The target was the mRNA interferase RelE/StbE from Pseudonocardiaceae.

Target sequence: MIYQVRLAPEAMARLSRLPARVATPVANFIREKLGKYPETIGVPLSGRLKGHLVVKREQYRIIYTVDPVEATVDILEII

Starting minibinder sequence: MREREREERDYYPLNDPGALYRKILRKLRRHAKNPRIARKYARKFREISRRNPHDEAKLLSDLLSLVRAFLREIERERE

Structure prediction before any mutation:
């Protein structure tokens, strides 16, 4: 199943500030891996971030949500 | 964390190059006060679409690099 992958404005702004040598692999990882395996690659968060997942790539953490009914992945933050 | 529908309109669709291209064009028209900048990036986006019709990973990578450059340039223009 292939998910529609979207970046929130805050996540896109962060990505635009990273050096290209980091930003490109991070963007490709988001599209390829999170587009195909979003529920298995990330680790679920708890507490106030319950319902969110996190995965680490290129020294950055990607915080996202998955809607399996609409087949969408929303990238909320890159830290 | 944001779940409002109007904020979803500002999301960037990473795995739909056509939708991403249209989103970037809207941003070009709204944020570039300098017509030279708008023409420069519109030409560059058209070039990318022509060169890589079958390699989606390469097309996405090129589009994101261009978005990054554009956002940096309009931030300088905004002062």
């Amino acid at each position: 199943m292939i998910y529609q992958v979207r970046l929130a404005p805050e996540a896109m702004a962060r990505l635009s500030r990273l050096p290209a040598r980091v930003a490109t692999p991070v963007a490709n990882f988001i599209r390829e891996k999170l587009g195909k395996y979003p529920e298995t690659i990330g680790v679920p968060l708890s507490g106030r971030l319950k319902g969110h997942l996190v995965v680490k790539r290129e020294q950055y953490r990607i915080i996202y949500t998955v809607d399996p009914v609409e087949a969408t992945v929303d990238i909320l933050e890159i830290i | 964390m944001r779940e409002r529908e109007r904020e979803e309109r500002d999301y960037y669709p990473l795995n739909d190059p056509g939708a991403l291209y249209r989103k970037i064009l809207r941003k070009l028209r709204r944020h570039a006060k300098n017509p030279r900048i708008a023409r420069k990036y519109a030409r560059k986006f058209r070039e990318i679409s022509r060169r890589n019709p079958h390699d989606e990973a390469k097309l996405l990578s090129d589009l994101l690099s261009l978005v990054r450059a554009f956002l940096r340039e309009i931030e300088r223009e905004r002062e």

All structures and binding effects described here were predicted by computation, and none was measured in a laboratory.

## Trial 1: p.Pro13Trp

The mutation p.Pro13Trp put a large aromatic side chain in a binder loop, where proline had only grazed target Val5 and Arg6. Predicted affinity stayed about the same, and the starting sequence remained the working design. The variant could not be placed reliably on the target, so the tryptophan's contacts were unknown.

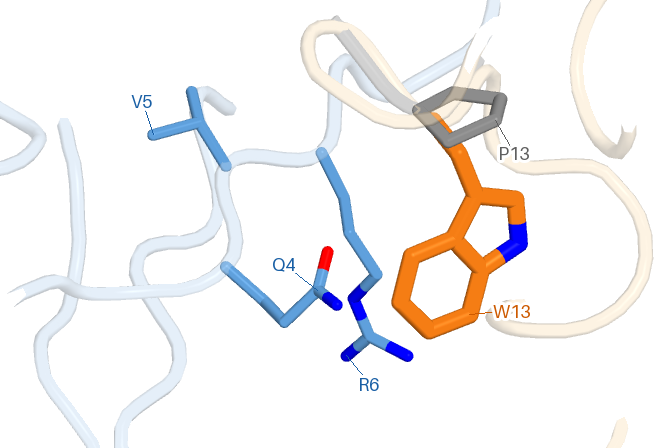
The site of p.Pro13Trp near target Gln4, Val5 and Arg6, with the old side chain in gray, the new one in orange and target residues in blue. Dashes in these pictures mark polar contacts in a single prediction; the discussion ignores those that don't recur across predictions.

## Trial 2: p.Tyr12Lys and p.Asn15Tyr

Two binder loop residues changed together. Tyr12 had made a backbone-to-backbone hydrogen bond with target Leu7 and rested against Met12. Asn15 had hydrogen-bonded to the backbone of target Tyr3 and Val5 while contacting Val5 and Arg31.

The pair came out behind in the prediction and was dropped. No dependable pose emerged. Losing the aromatic packing or the asparagine's hydrogen bonds could have been responsible, but the effects could not be separated.

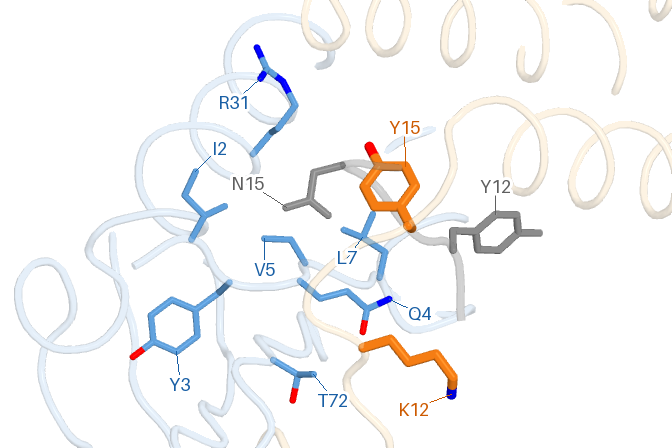
The p.Tyr12Lys and p.Asn15Tyr variant laid onto the earlier pose, with target residues including Tyr3, Val5, Leu7 and Arg31.

## Trial 3: p.Met1Tyr and p.Ala57Leu

Both mutations affected marginal contacts: Met1, at the binder's N-terminus, had brushed target Thr65, and Ala57, in helix 4, had just reached target Arg31. Together they were predicted to be tolerated, without benefit, and neither was kept. The binding geometry was too uncertain to show whether either new side chain found a partner.

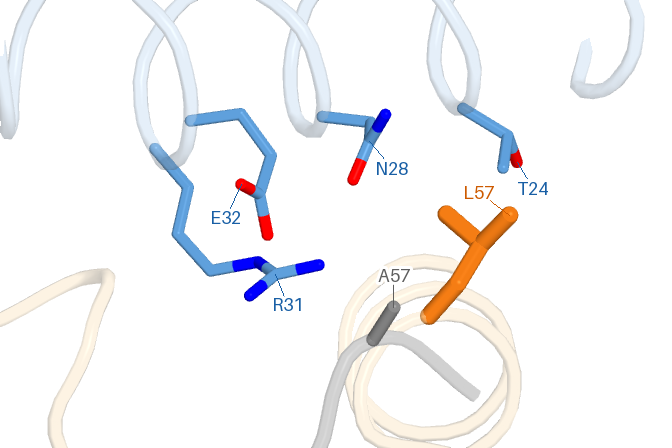
The site of p.Ala57Leu beside target Thr24, Asn28, Arg31 and Glu32.

## Trial 4: p.Glu8Tyr

In binder helix 1, p.Glu8Tyr removed a carboxylate that had formed a salt bridge with target Arg6 but also lain near the negatively charged Asp74. The predicted effect was neutral, leaving the working design unchanged. Tyrosine made no lasting contact with the target. Losing an attraction and a repulsion together may have roughly cancelled out.

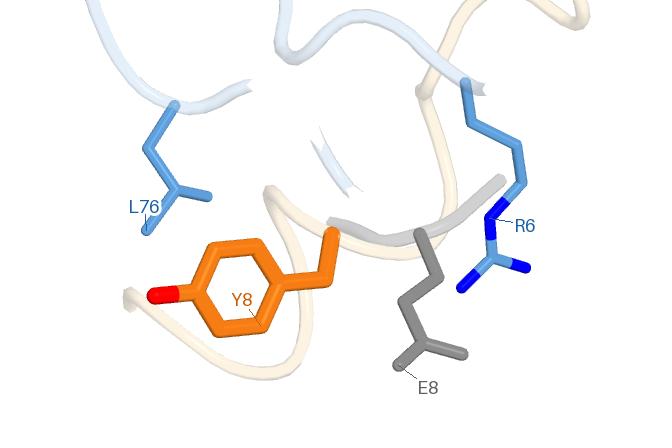
The site of p.Glu8Tyr with target Arg6 and Leu76.

## Trial 5: p.Glu8His and p.Ala57Gly

Binder Glu8, with its mixed charge environment, became histidine, while Ala57, at the edge of target Arg31, became glycine. The variant came out level in the prediction and was set aside. His8 only skimmed target Arg6, as Gly57 did Asn28 and Arg31. This suggested that neither original side chain contributed much on balance.

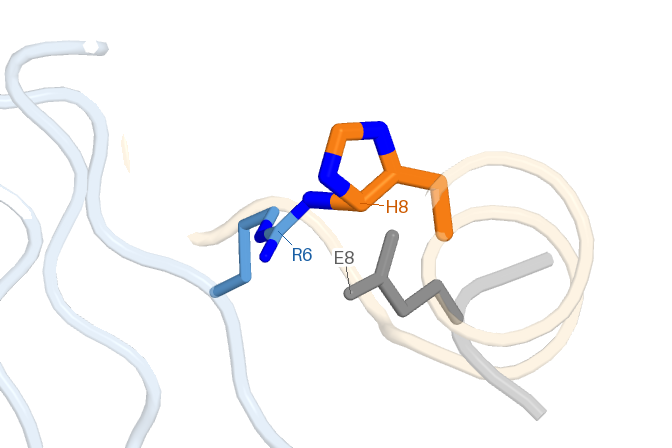
The site of p.Glu8His next to target Arg6.

## Trial 6: p.Pro13Lys

With p.Pro13Lys, a flexible, positively charged residue replaced the binder loop proline that had lightly touched target Val5 and Arg6. Predicted affinity hardly moved, and proline stayed. No trustworthy pose was available, although the similar outcomes for lysine and tryptophan suggested a permissive position.

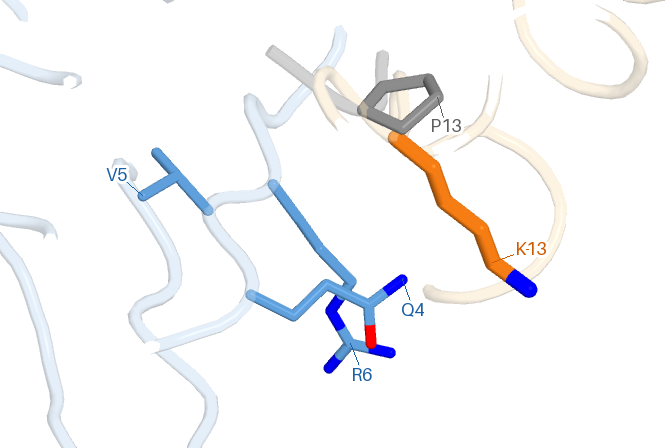
The site of p.Pro13Lys alongside target Gln4, Val5 and Arg6.

## Trial 7: p.Tyr12Trp

The mutation p.Tyr12Trp enlarged the binder's aromatic ring against target Met12, at a loop position whose backbone paired with target Leu7. Predicted affinity increased, and the variant became the working design.

Trp12 kept both interactions, and binder Arg68 gained a hydrogen bond to the backbone of target Leu15. Methionine's flexible, sulfur-containing side chain generally packs well against aromatic faces, so the broader indole may have covered it more fully.

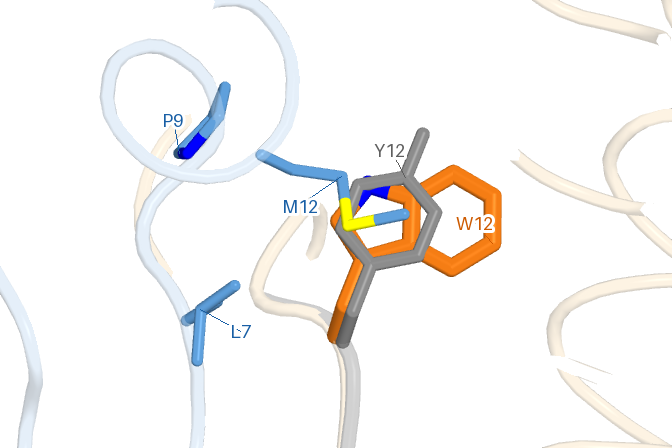
The site of p.Tyr12Trp with target Leu7, Pro9 and Met12.

## Trial 8: p.Leu14Ile

In the same binder loop, Leu14 was exchanged for its isomer, isoleucine. It had shared a backbone hydrogen bond with target Val5 and nestled among Val5, Leu7 and Ile30. The mutation was predicted to be advantageous and was carried forward.

Ile14 had the same partners, so the contacts did not explain the gain. One possibility was that a beta-branched residue, which favors an extended backbone, better suited pairing with the target's strand.

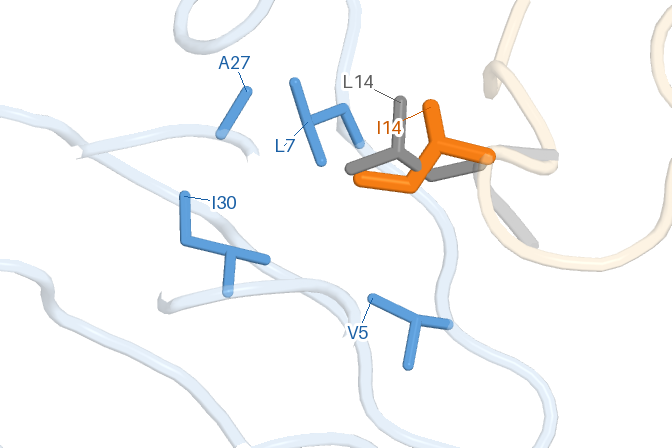
The site of p.Leu14Ile among target Val5, Leu7, Ala27 and Ile30.

## Trial 9: p.Arg68Gly

The mutation p.Arg68Gly removed a long side chain from binder helix 4. In the working design, it had hydrogen-bonded to the backbone of target Leu15 and Leu18 and lain against Leu15, Ser16 and Ala23. Predicted affinity decreased sharply, so arginine was retained.

Gly68 scarcely reached target Ser16, while binder Leu71 and Arg72 lost their packing against target Met12 and Ser16, respectively. Arginine suits the end of a target helix, where backbone carbonyls are exposed. Glycine probably sacrificed that fit and the surrounding packing, and may also have loosened the binder's helix.

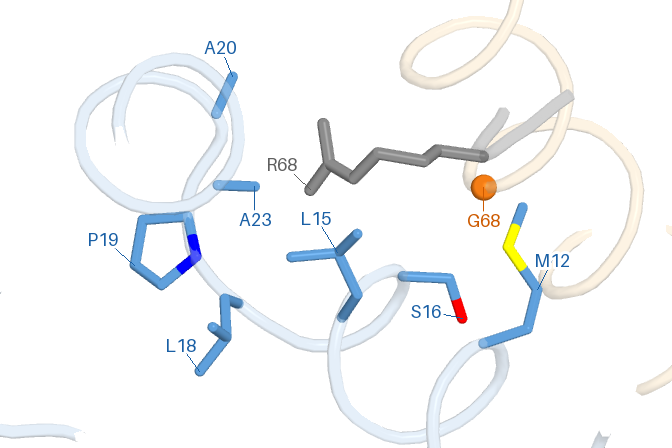
The site of p.Arg68Gly with target residues including Leu15, Ser16, Leu18 and Ala23.

## Trial 10: p.Asp10Gly

Glycine next replaced Asp10, a binder loop residue in only glancing contact with target Leu7 and Pro9. The predicted effect was positive, and the mutation joined the working design.

Gly10 remained just as peripheral, but contacts appeared in helix 1. Binder Glu3 formed a salt bridge with target Arg6, and the binder's own Arg6 leaned on that same arginine and hydrogen-bonded to target Thr72. Glycine allows backbone angles that other residues resist, so it may have let the loop settle more comfortably.

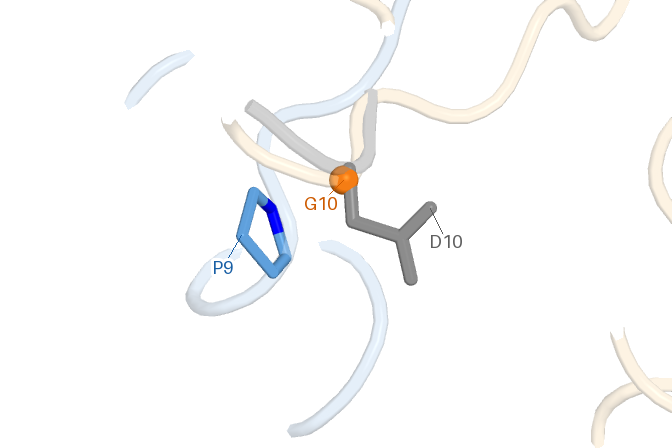
The site of p.Asp10Gly near target Pro9.

## Trial 11: p.Gly10Phe and p.Trp12Leu

This trial added a ring at binder Gly10, on the fringe of target Leu7 and Pro9, and removed one at Trp12, which had covered target Met12 and paired with the Leu7 backbone. The combination was predicted to be severely damaging and was discarded. Its pose could not be established. Reduced loop freedom and lost aromatic packing were both plausible causes, with neither isolated.

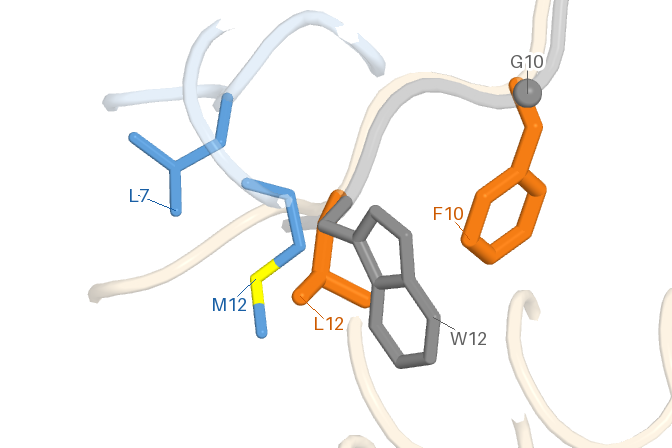
The sites of p.Gly10Phe and p.Trp12Leu with target Leu7 and Met12.

## Trial 12: p.Tyr11Met

Methionine replaced Tyr11, a binder loop residue that had spread across target Arg6, Leu7, Ala8, Pro9, Asp74 and Leu76. In the prediction the variant finished about even, and it was not adopted.

Met11 preserved that packing except at Pro9 and Leu76, suggesting that a flexible hydrophobic chain could stand in for the ring. Binder Glu3 and Arg6 also lost the contacts gained in trial 10, so those were probably not essential.

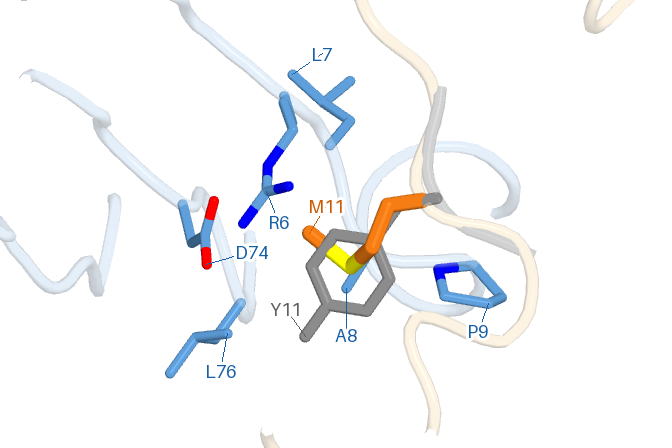
The site of p.Tyr11Met against target Arg6, Leu7, Ala8, Pro9, Asp74 and Leu76.

## Trial 13: p.Glu3Gln and p.Arg68His

The mutation p.Glu3Gln neutralized a binder residue salt-bridged to target Arg6. Alongside it, p.Arg68His shortened the side chain that had bonded to the backbone of target Leu15 and Leu18 and contacted Leu15, Ser16 and Ala23. The predicted effect was negative, and the working design stood.

Gln3 had no steady partner. His68 kept the backbone hydrogen bonds and touched target Ser16, Ala20 and Ala23, while binder Arg72 gained a bond to the Leu18 backbone. However, His68 did not pack against Leu15, and binder Leu64 and Val67 lost their packing on target Met12. Hydrogen bonds alone thus seemed insufficient, although either mutation could have caused the decline.

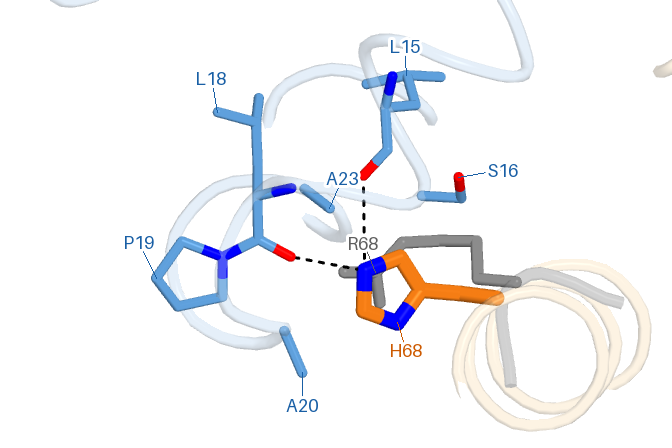
The site of p.Arg68His with target residues including Leu15, Ser16, Leu18, Ala20 and Ala23.

## Trial 14: p.Tyr21Lys and p.Ser61Asn

Tyr21, in binder helix 2, had made no stable target contact and became lysine. Ser61, in helix 4, had only just reached target Thr24, Asn28 and Arg31 and became asparagine. The pair came out ahead in the prediction, and both mutations were kept.

Asn61 hydrogen-bonded to target Asn28 and Arg31, and binder Leu64 gained packing against target Leu15. The longer amide, which can both donate and accept hydrogen bonds, plausibly suited this polar patch. Lys21 found no lasting target partner, but an indirect contribution could not be excluded.

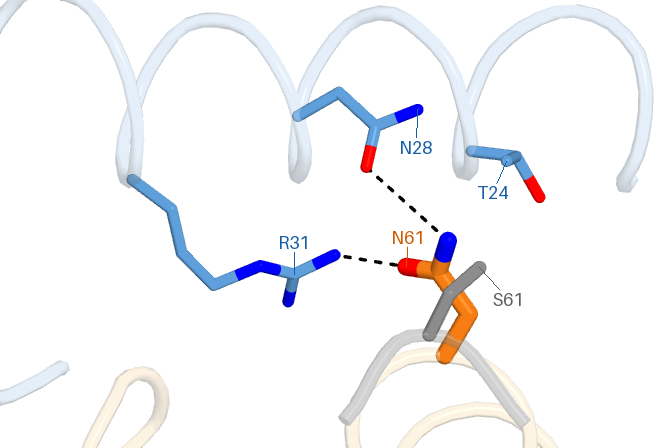
The site of p.Ser61Asn facing target Thr24, Asn28 and Arg31.

## Trial 15: p.Arg68Gln

A shorter, neutral glutamine replaced binder Arg68, which had still bonded to the backbone of target Leu15 and Leu18 and rested on Leu15, Ser16 and Ala23. Predicted affinity decreased, and the mutation was rejected.

Gln68 retained only the Ser16 packing. Binder Leu64 also came away from target Leu15, and binder Leu71 from target Met12. Every variant replacing Arg68 had lost nearby hydrophobic contacts, suggesting that arginine helped seat helix 4 as a whole.

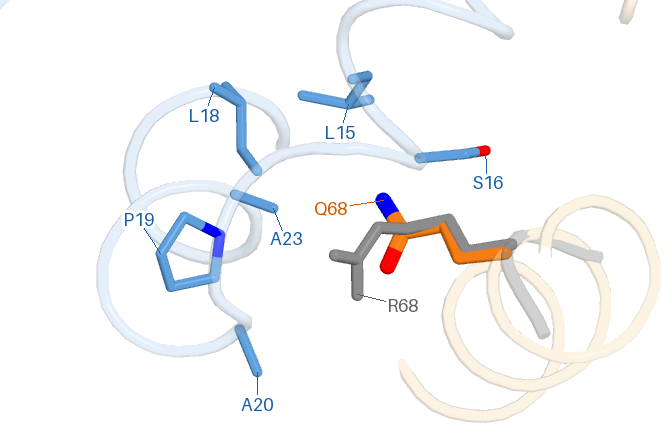
The site of p.Arg68Gln with target residues including Leu15, Ser16, Leu18 and Ala23.

## Trial 16: p.His54Asp

The mutation p.His54Asp introduced a negative charge at a binder loop position with no persistent target contact. Predicted affinity was essentially unchanged, so histidine remained. Asp54 likewise did not engage the target, and a new salt bridge between binder Arg2 and target Glu70 brought no evident benefit.

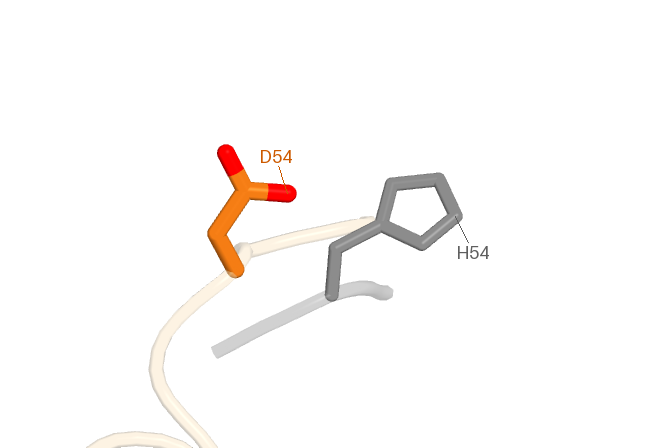
The site of p.His54Asp, with no target residue close enough to be drawn.

## What the predictions favored

The best design was the one from trial 14, carrying p.Asp10Gly, p.Tyr12Trp, p.Leu14Ile, p.Tyr21Lys and p.Ser61Asn. It came out far ahead of the start in the prediction, with a confidently modelled interface.

Final sequence: MREREREERGYWPINDPGALKRKILRKLRRHAKNPRIARKYARKFREISRRNPHDEAKLLNDLLSLVRAFLREIERERE

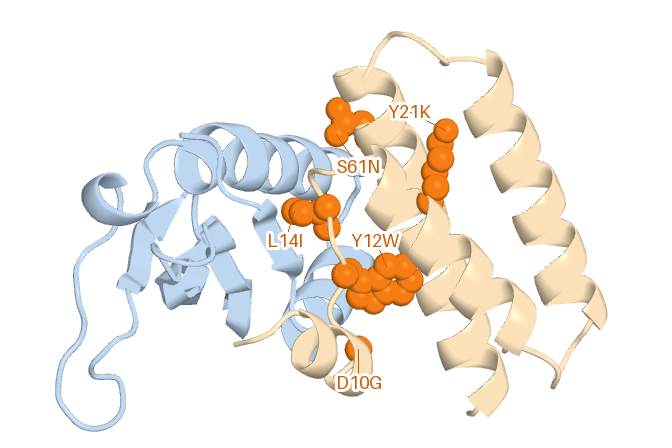
The final complex, with the target in pale blue, the binder in pale orange and side chains that differ from the start as orange spheres.

Two binder segments carried most of the predicted interface. The first was the loop paired with the target strand at Val5 and Leu7. Here the predictions favored glycine at position 10, a large aromatic at 12 against target Met12, and beta-branched isoleucine at 14. Position 11 accepted tyrosine or methionine, and the amide of binder Asn15 bonded to the target backbone.

The second was helix 4, where hydrophobic Leu64, Val67 and Leu71 gathered around target Met12, Leu60 met target Arg31 and Arg72 met target Ser16. The predictions favored arginine at 68, reaching the backbone of target Leu15 and Leu18. They also favored asparagine at 61, facing target Asn28 and Arg31, although it was tested only with Lys21.

Mutations at binder positions 1, 8, 13, 54 and 57 offered no predicted gain. The changes to avoid, by these predictions, were replacing Arg68 and the paired loop mutations that removed the ring at 12 while adding bulk at 10 or 15.